# Fitting a minibinder to a GFA family protein

How can two helices cover exposed hydrophobic side chains while also accommodating the charges and backbone groups around them? This is the problem posed by a site on a GFA family protein from Verrucomicrobiaceae.

Target sequence: MELPITGGCICGAVRYECTAEPVLMLKCHCRDCQQVTGGPYVPAVIFPYQAFRVTQGEIRKHATENENGGHNLRGFCPECGSRLTGAEAPDQGIIGVVASSLDDPGIFQPRFEMYVEDAQPWDVMDPSTKKFPRRFPK

Starting minibinder, 81 residues: NKEEDIQAVKAEMYKTYRAEMKSARRRKERKKKKAKEEGKGDDVFDLIDAQHVAAVAQIKKDETKIYKGLFGPGEEFDVNQ

Here is the predicted structure of the unmutated complex.
């Protein structure tokens, strides 16, 4: 695909670029992801951390504790609330971009769904994706 | 089962890695085609080659780091597949 891959918030205050292609694409159904988005899951596009940069404005981040004692950082526009990033783990070399914040959200073609044990009965899941009850096993 | 699930994620990472490498080659080829059409000299072609080498090196570094992060330090990403 053409680089950079670009996106931002609904109000235009925050813009970003990804200078590499996605590594993985997935849906995360965990309860935190439902609450932060207002939907059944976060549509996550995983990029190399070094490839992601904010080109305009600033992302505000909220931290929650994960089941392993670490923190999940979720980024949003402080002006309009648009959800922009998640799964930010610089030490593991990744950052997740919320696919709905992409300028071309049609690039989102998920292969995996995580935390499907939390999935809501009103969500109609794609039968072709690989399902994980919780996070990816090691 | 757990092992089959791990292998499915690994297989997807290699698939996207091969696609990334193909895309990097295509971008290099497009840049060279445009430079030739514009009558650019050898210094521009050398720059395009150097940018490609750096891009490939960065892809390999990123995939290696991410693979270890996902599957543990005993798991090595095969950059040659």
């Amino acid at each position: 695909m053409e680089l950079p891959i670009t996106g931002g918030c609904i109000c235009g205050a925050v813009r970003y670029e990804c200078t590499a292609e996605p590594v993985l694409m997935l849906k995360c159904h965990c309860r935190d992801c439902q609450q932060v988005t207002g939907g059944p899951y976060v549509p996550a596009v995983i990029f190399p951390y070094q490839a992601f940069r904010v080109t305009q404005g600033e992302i505000r981040k909220h931290a929650t504790e994960n089941e392993n004692g670490g923190h999940n950082l979720r980024g949003f526009c402080p002006e309009c609330g648009s959800r922009l990033t998640g799964a930010e783990a610089p030490d593991q070399g990744i950052i997740g971009v919320v696919a709905s914040s992409l300028d071309d959200p049609g690039i989102f073609q998920p292969r995996f769904e995580m935390y499907v044990e939390d999935a809501q009965p009103w969500d109609v899941m794609d039968p072709s994706t690989k399902k994980f009850p919780r996070r990816f096993p090691k | 089962n757990k092992e089959e699930d791990i292998q499915a994620v690994k297989a997807e990472m290699y698939k996207t890695y091969r696609a990334e490498m193909k895309s990097a080659r295509r971008r290099k080829e497009r840049k060279k085609k445009k430079a030739k059409e514009e009558g650019k000299g050898d210094d521009v072609f050398d720059l395009i080659d150097a940018q490609h080498v750096a891009a490939v090196a960065q892809i390999k570094k990123d995939e290696t780091k991410i693979y270890k992060g996902l599957f543990g330090p005993g798991e090595e990403f095969d950059v040659n597949q």

All structures are computed, and each outcome comes from comparing predicted interfaces, not from measurement. Every trial edits the best binder so far, called the parent.

## Trial 1: G69→S

Binder G69, on helix 2, only grazes target Q92 and K138. Does a serine variant gain or lose affinity?

It loses a great deal of predicted affinity, and the binder can no longer be placed reliably on the target. Perhaps there is no room for even a small side chain. G69 stays.

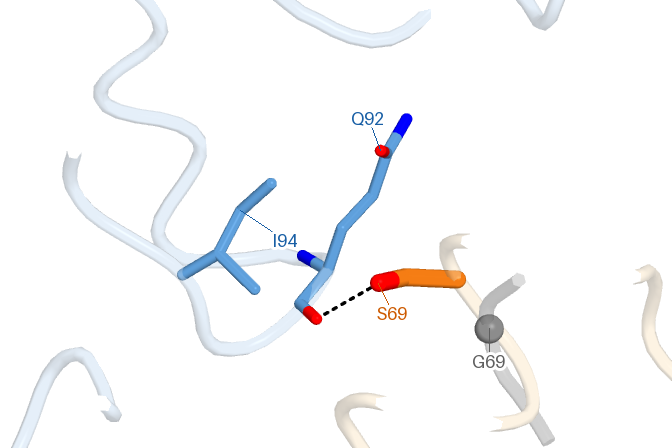
G69→S near target Q92 and I94, with the old side chain gray, the new one orange and target residues blue. These views use one predicted model apiece and draw its polar contacts as dashes; the text follows the consensus of the predictions, so the two can differ.

## Trial 2: S23→H + K65→N

Binder S23, on helix 1, hydrogen-bonds to target E21. On helix 2, K65 hydrogen-bonds to the backbone of target P90 and rests against Q92 and G93. Do histidine and asparagine impair binding?

Yes, predicted binding is severely impaired, and the parent stays. With no dependable bound arrangement to inspect, the loss cannot be traced to either edit.

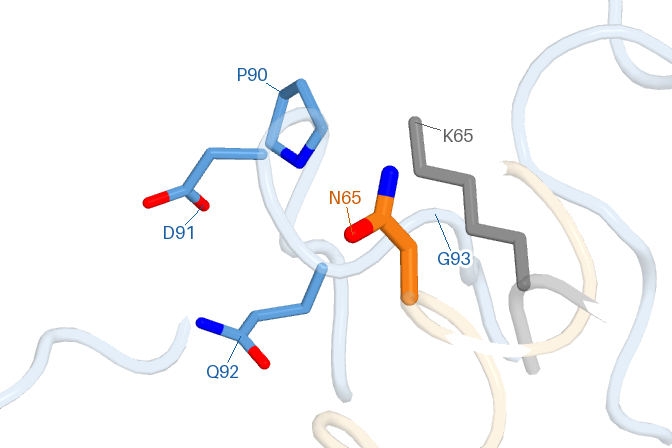
K65→N beside target P90, D91, Q92 and G93.

## Trial 3: E63→Y

Binder E63, on helix 2, scarcely reaches target V23. How does tyrosine alter the interaction?

The modelled interaction is greatly enhanced, and this variant becomes the parent. Y63 packs against target V23, while binder E20 gains a hydrogen bond to the backbone of target E21. An aromatic ring probably covers the hydrophobic valine better than a carboxylate, which prefers water.

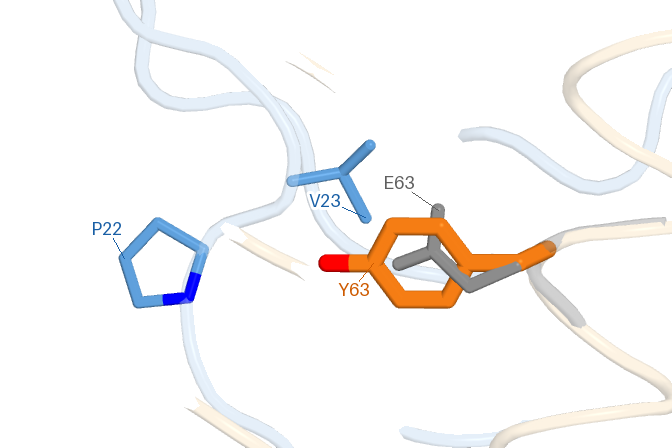
E63→Y beside target P22 and V23.

## Trial 4: K65→F

Binder K65 meets the target's P90 backbone, Q92 and G93. Is phenylalanine tolerated without loss of affinity?

Yes, predicted affinity is about the same, and the parent keeps K65. The ring gives up the hydrogen bond and lies against target D91, Q92 and G93. Either that bond contributes little or the packing compensates.

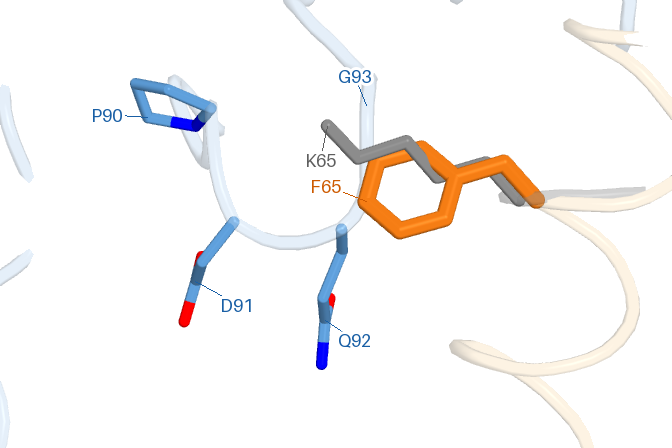
K65→F beside target P90, D91, Q92 and G93.

## Trial 5: I6→K + S23→G

On helix 1, binder I6 leans on target P137, and binder S23 hydrogen-bonds to target E21. What happens to binding with lysine and glycine in their places?

It is predicted to improve, and both edits are carried forward. K6 packs against target K138 and hydrogen-bonds to its backbone, while G23 only brushes E21. Binder D5 gains contact with target P137, and binder E20 with target A20. The new backbone bond may outweigh the lost serine bond, but neither edit is tested alone.

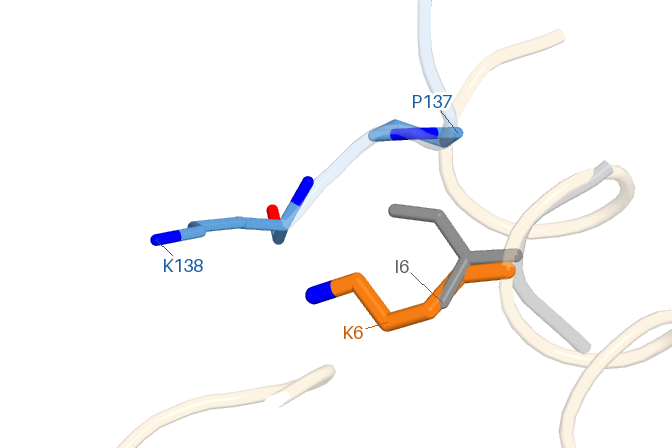
I6→K beside target P137 and K138.

## Trial 6: K2→H + T16→I

On helix 1, binder K2 touches target P137, while binder T16 packs against target V23 and hydrogen-bonds to its backbone. Do histidine and isoleucine raise or lower affinity?

Computed affinity falls sharply, so the parent stands. H2 still touches P137, and I16 touches V23 without the hydrogen bond. Binder E12, E20 and R27 also lose contacts. The missing hydroxyl is a plausible cause, although H2 may contribute.

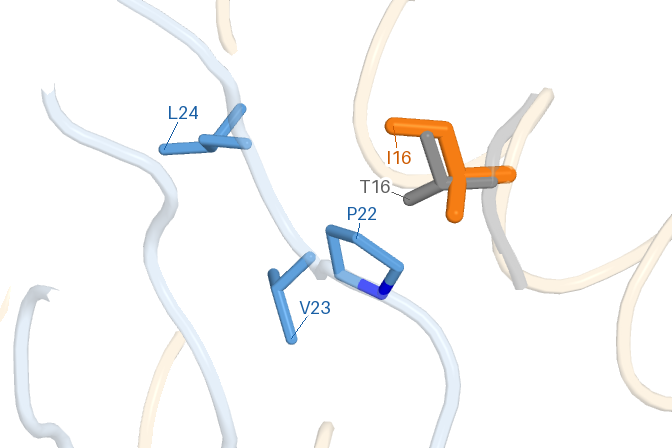
T16→I beside target P22, V23 and L24.

## Trial 7: K65→T

Binder K65 reaches along target Q92 and G93 to the P90 backbone. Does the shorter threonine impair binding?

No, predicted binding is left essentially intact, and the parent is retained. T65 makes only glancing contact with Q92 and G93, which suggests that the lysine's hydrogen bond and packing are dispensable.

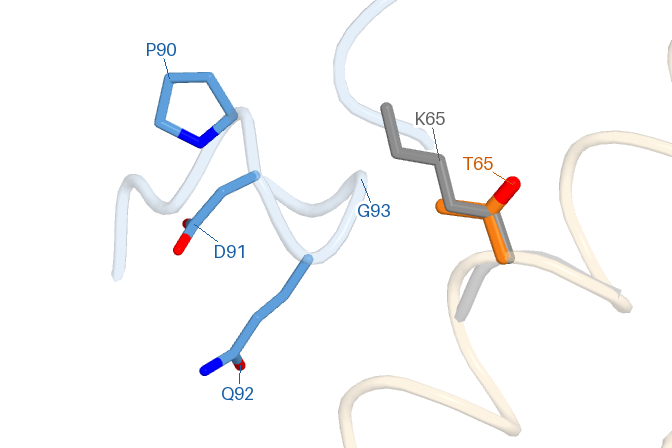
K65→T beside target P90, D91, Q92 and G93.

## Trial 8: T16→S

Binder T16 engages target V23 through packing and a backbone hydrogen bond. How does serine alter the interaction?

It leaves the modelled interaction about the same, and T16 stays. Serine preserves both contacts, so the shared hydroxyl probably matters more than threonine's methyl group.

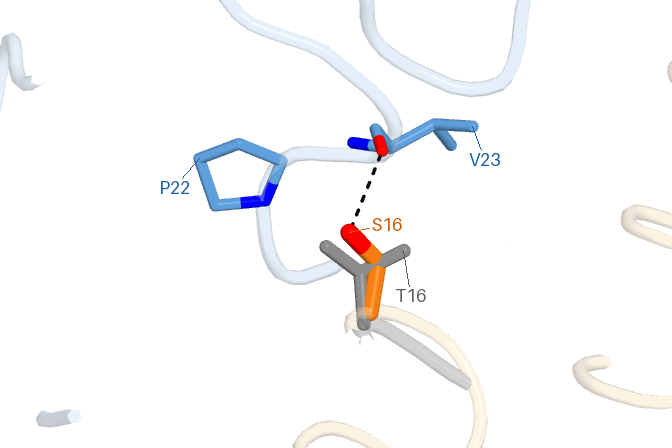
T16→S beside target P22 and V23.

## Trial 9: A8→D + Y63→L

Binder A8, on helix 1, touches target K130, and binder Y63 covers target V23. Are aspartate and leucine tolerated without loss of affinity?

No, much predicted affinity is lost, and neither edit is kept. D8 adds a salt bridge to K130, L63 still meets V23, and binder V9 and T16 gain contacts. However, binder E12 leaves target L24, and binder R27 leaves target M1 and L3. Leucine may be a poor substitute for the broad ring, or aspartate may shift helix 1. Added contacts alone do not ensure a better design.

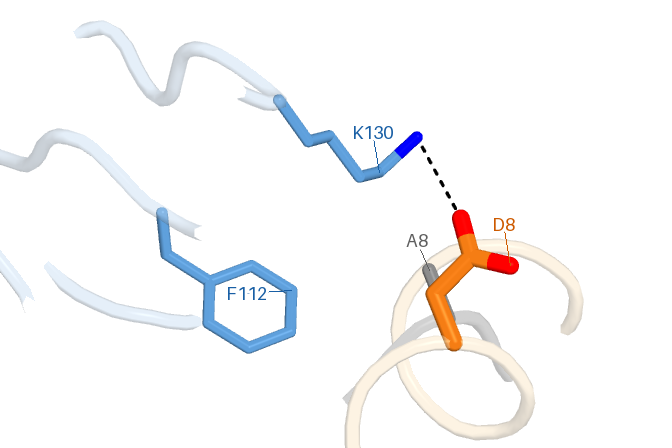
A8→D beside target F112 and K130.

## Trial 10: R27→H

Binder R27, on helix 1, forms a salt bridge with target E21, packs against L3 and hydrogen-bonds to the M1 backbone. What happens to binding with histidine?

It is predicted to weaken, so R27 stays. H27 makes no lasting contact, binder E20 loses its packing against target A20 and E21, and binder R30 loses its salt bridge to target E2. Histidine, shorter and mostly neutral, probably cannot hold this edge.

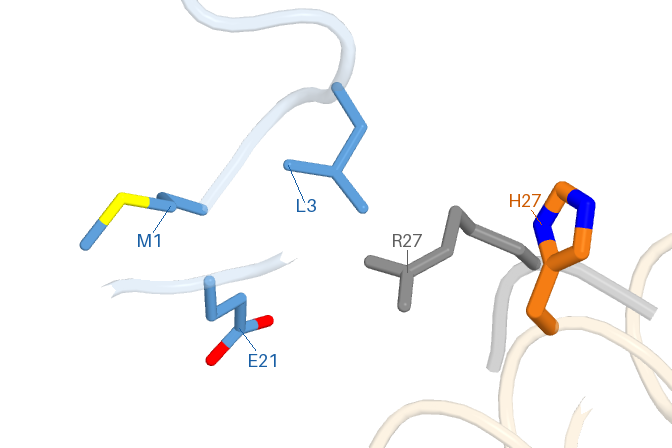
R27→H beside target M1, L3 and E21.

## Trial 11: R27→L

Binder R27 again starts out linking target M1, L3 and E21. Does a leucine variant gain or lose affinity?

It loses predicted affinity and is set aside. L27 finds no stable partner, and the same neighboring contacts disappear as with histidine. Hydrophobicity apparently cannot replace arginine's reach and charge.

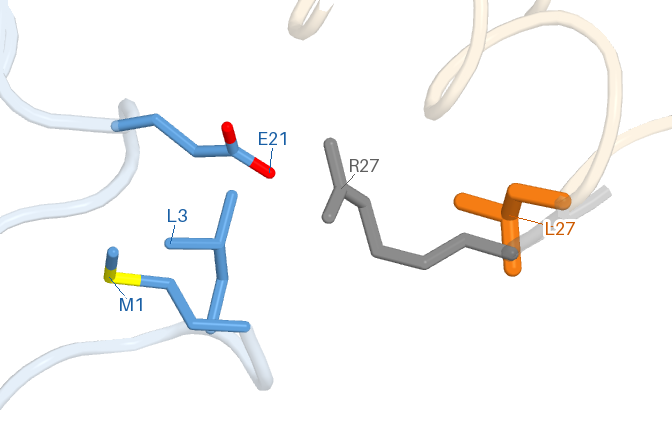
R27→L beside target M1, L3 and E21.

## Trial 12: E12→Y + M13→V

On helix 1, binder E12 lies against target L24, R111 and F112, and binder M13 spans target V23 and L24. Do tyrosine and valine impair binding?

Yes, modelled binding is impaired, and the parent remains. Y12 keeps the same partners, but V13 reaches only L24. Binder L70 gains contact with L24, while binder K2 and D5 leave target P137 and R27 loses its bond to target M1. Valine's shorter reach may be responsible, though the tyrosine's effect cannot be separated.

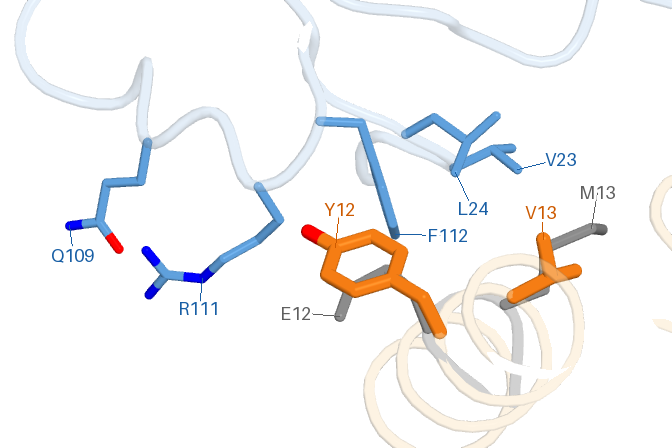
E12→Y + M13→V beside target V23, L24, Q109, R111 and F112.

## Trial 13: Y63→W

Binder Y63 rests on target V23. How does tryptophan alter the interaction?

The predicted interaction is diminished, so Y63 stays. W63 still meets V23, but binder M13 no longer does. Binder E12 also loses target L24, and binder D5 loses target P137. The larger ring may nudge helix 1 out of position.

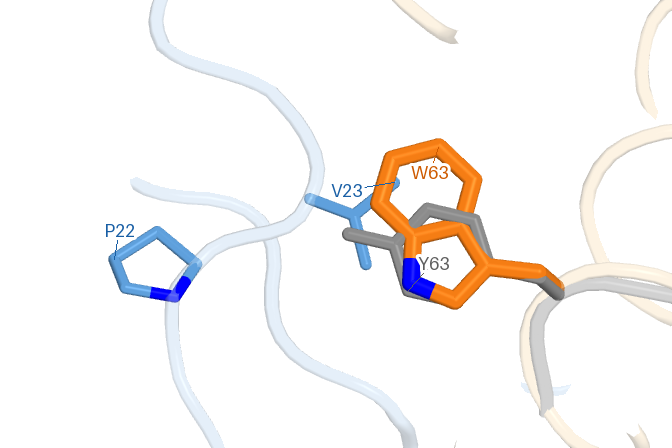
Y63→W beside target P22 and V23.

## Trial 14: R30→K

Binder R30, on helix 1, forms a salt bridge with target E2. Is lysine tolerated without loss of affinity?

Yes, computed affinity is roughly unchanged, and the parent stands. K30 keeps the salt bridge, so either positive side chain seems to serve.

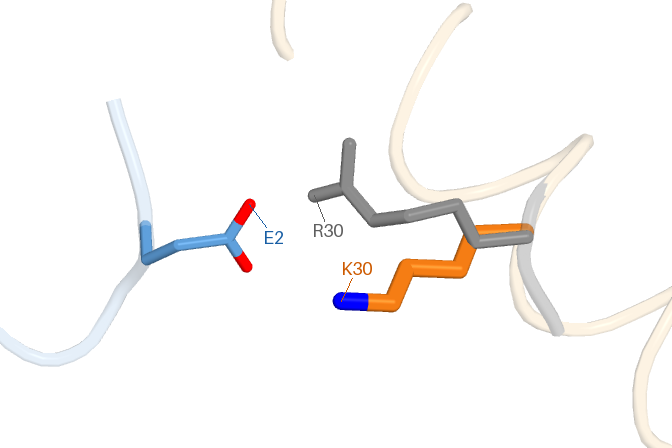
R30→K beside target E2.

## Trial 15: M13→F

Binder M13 contacts both V23 and L24 on the target. What happens to binding with phenylalanine?

Predicted binding gets weaker, and M13 stays. F13 meets only V23, while binder E12 loses target L24 and binder E20 loses target A20. Flexible methionine seems to span this patch in a way that neither a rigid ring nor a short valine can.

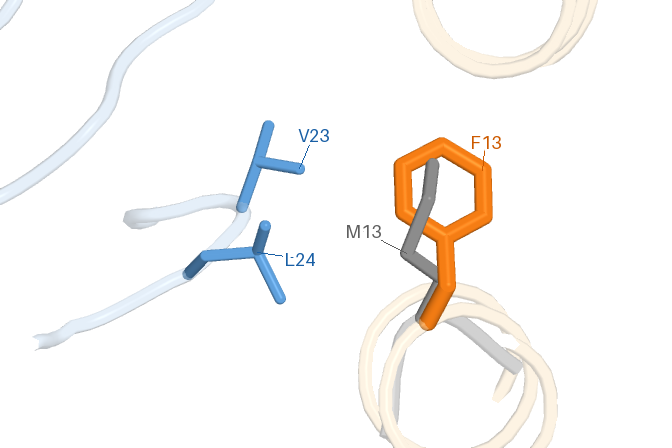
M13→F beside target V23 and L24.

## Trial 16: E20→A

Binder E20, on helix 1, packs against target A20 and E21 and hydrogen-bonds to the E21 backbone. Does an alanine variant gain or lose affinity?

It gains predicted affinity and becomes the parent. The new alanine hardly reaches target E21, so the contacts do not explain the gain. Removing a negative charge near that glutamate may relieve repulsion, and alanine also favors helices.

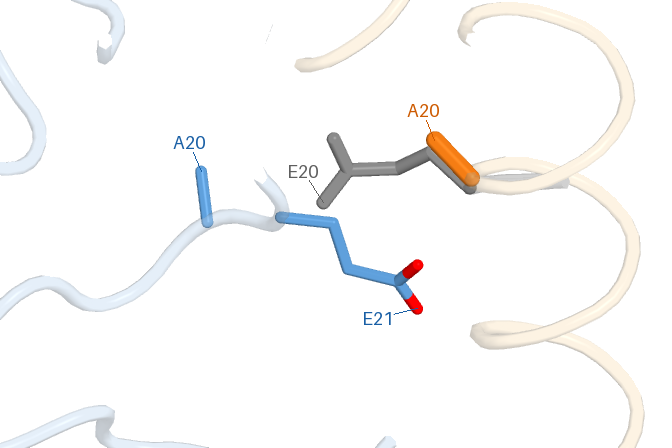
Binder E20→A beside target A20 and E21.

## Trial 17: H52→F

Binder H52, on helix 2, has no persistent contact with the target. Does phenylalanine impair binding?

No, binding is expected to stay about the same, and the parent keeps H52. F52 also finds no target partner, consistent with a position outside the interface.

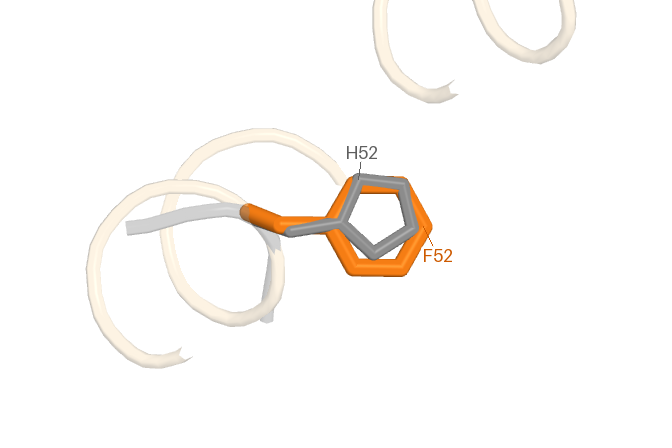
H52→F, with no target residue close enough to draw.

## What this target wants from a binder

The best design carries I6→K + E20→A + S23→G + E63→Y. Its interface is modelled with confidence, and its predicted binding is far better than the starting design's.

Final sequence: NKEEDKQAVKAEMYKTYRAAMKGARRRKERKKKKAKEEGKGDDVFDLIDAQHVAAVAQIKKDYTKIYKGLFGPGEEFDVNQ

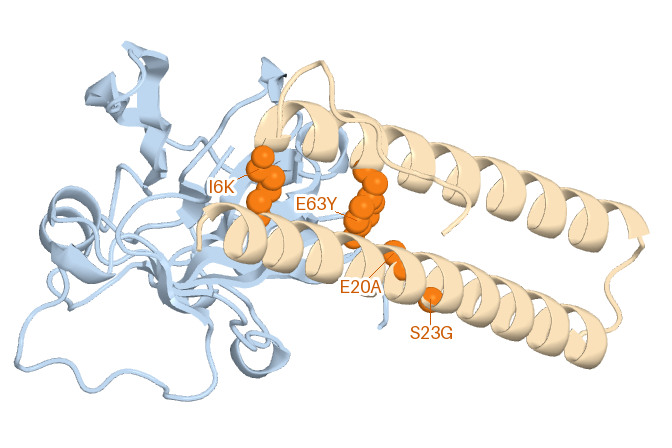
The final complex, with the target pale blue, the binder pale orange and side chains that differ from the start as orange spheres.

The predictions favor well-fitted cover for target V23 and L24: tyrosine at binder position 63, flexible methionine at 13, and threonine or serine at 16 to hydrogen-bond with the target backbone. At the edges, they favor a long, positive arginine at 27 and alanine over glutamate at 20, both near target E21. Lysine at 6 and glycine at 23 are favored as a pair.

Binder V9 packs against target F112, F132 and F136, and binder I66 against target V23, P48, G93 and I94. Binder D5 pairs with target K130, and binder D62 hydrogen-bonds to target Q50. These positions are never edited, so their preferences remain untested. There is some freedom at binder positions 30, 52 and 65.

The predictions argue against serine in place of binder G69, larger rings at 13 or 63, and shorter, neutral side chains at 27. The pairs S23→H + K65→N, K2→H + T16→I, A8→D + Y63→L and E12→Y + M13→V are also disfavored, although no single edit within them can be blamed.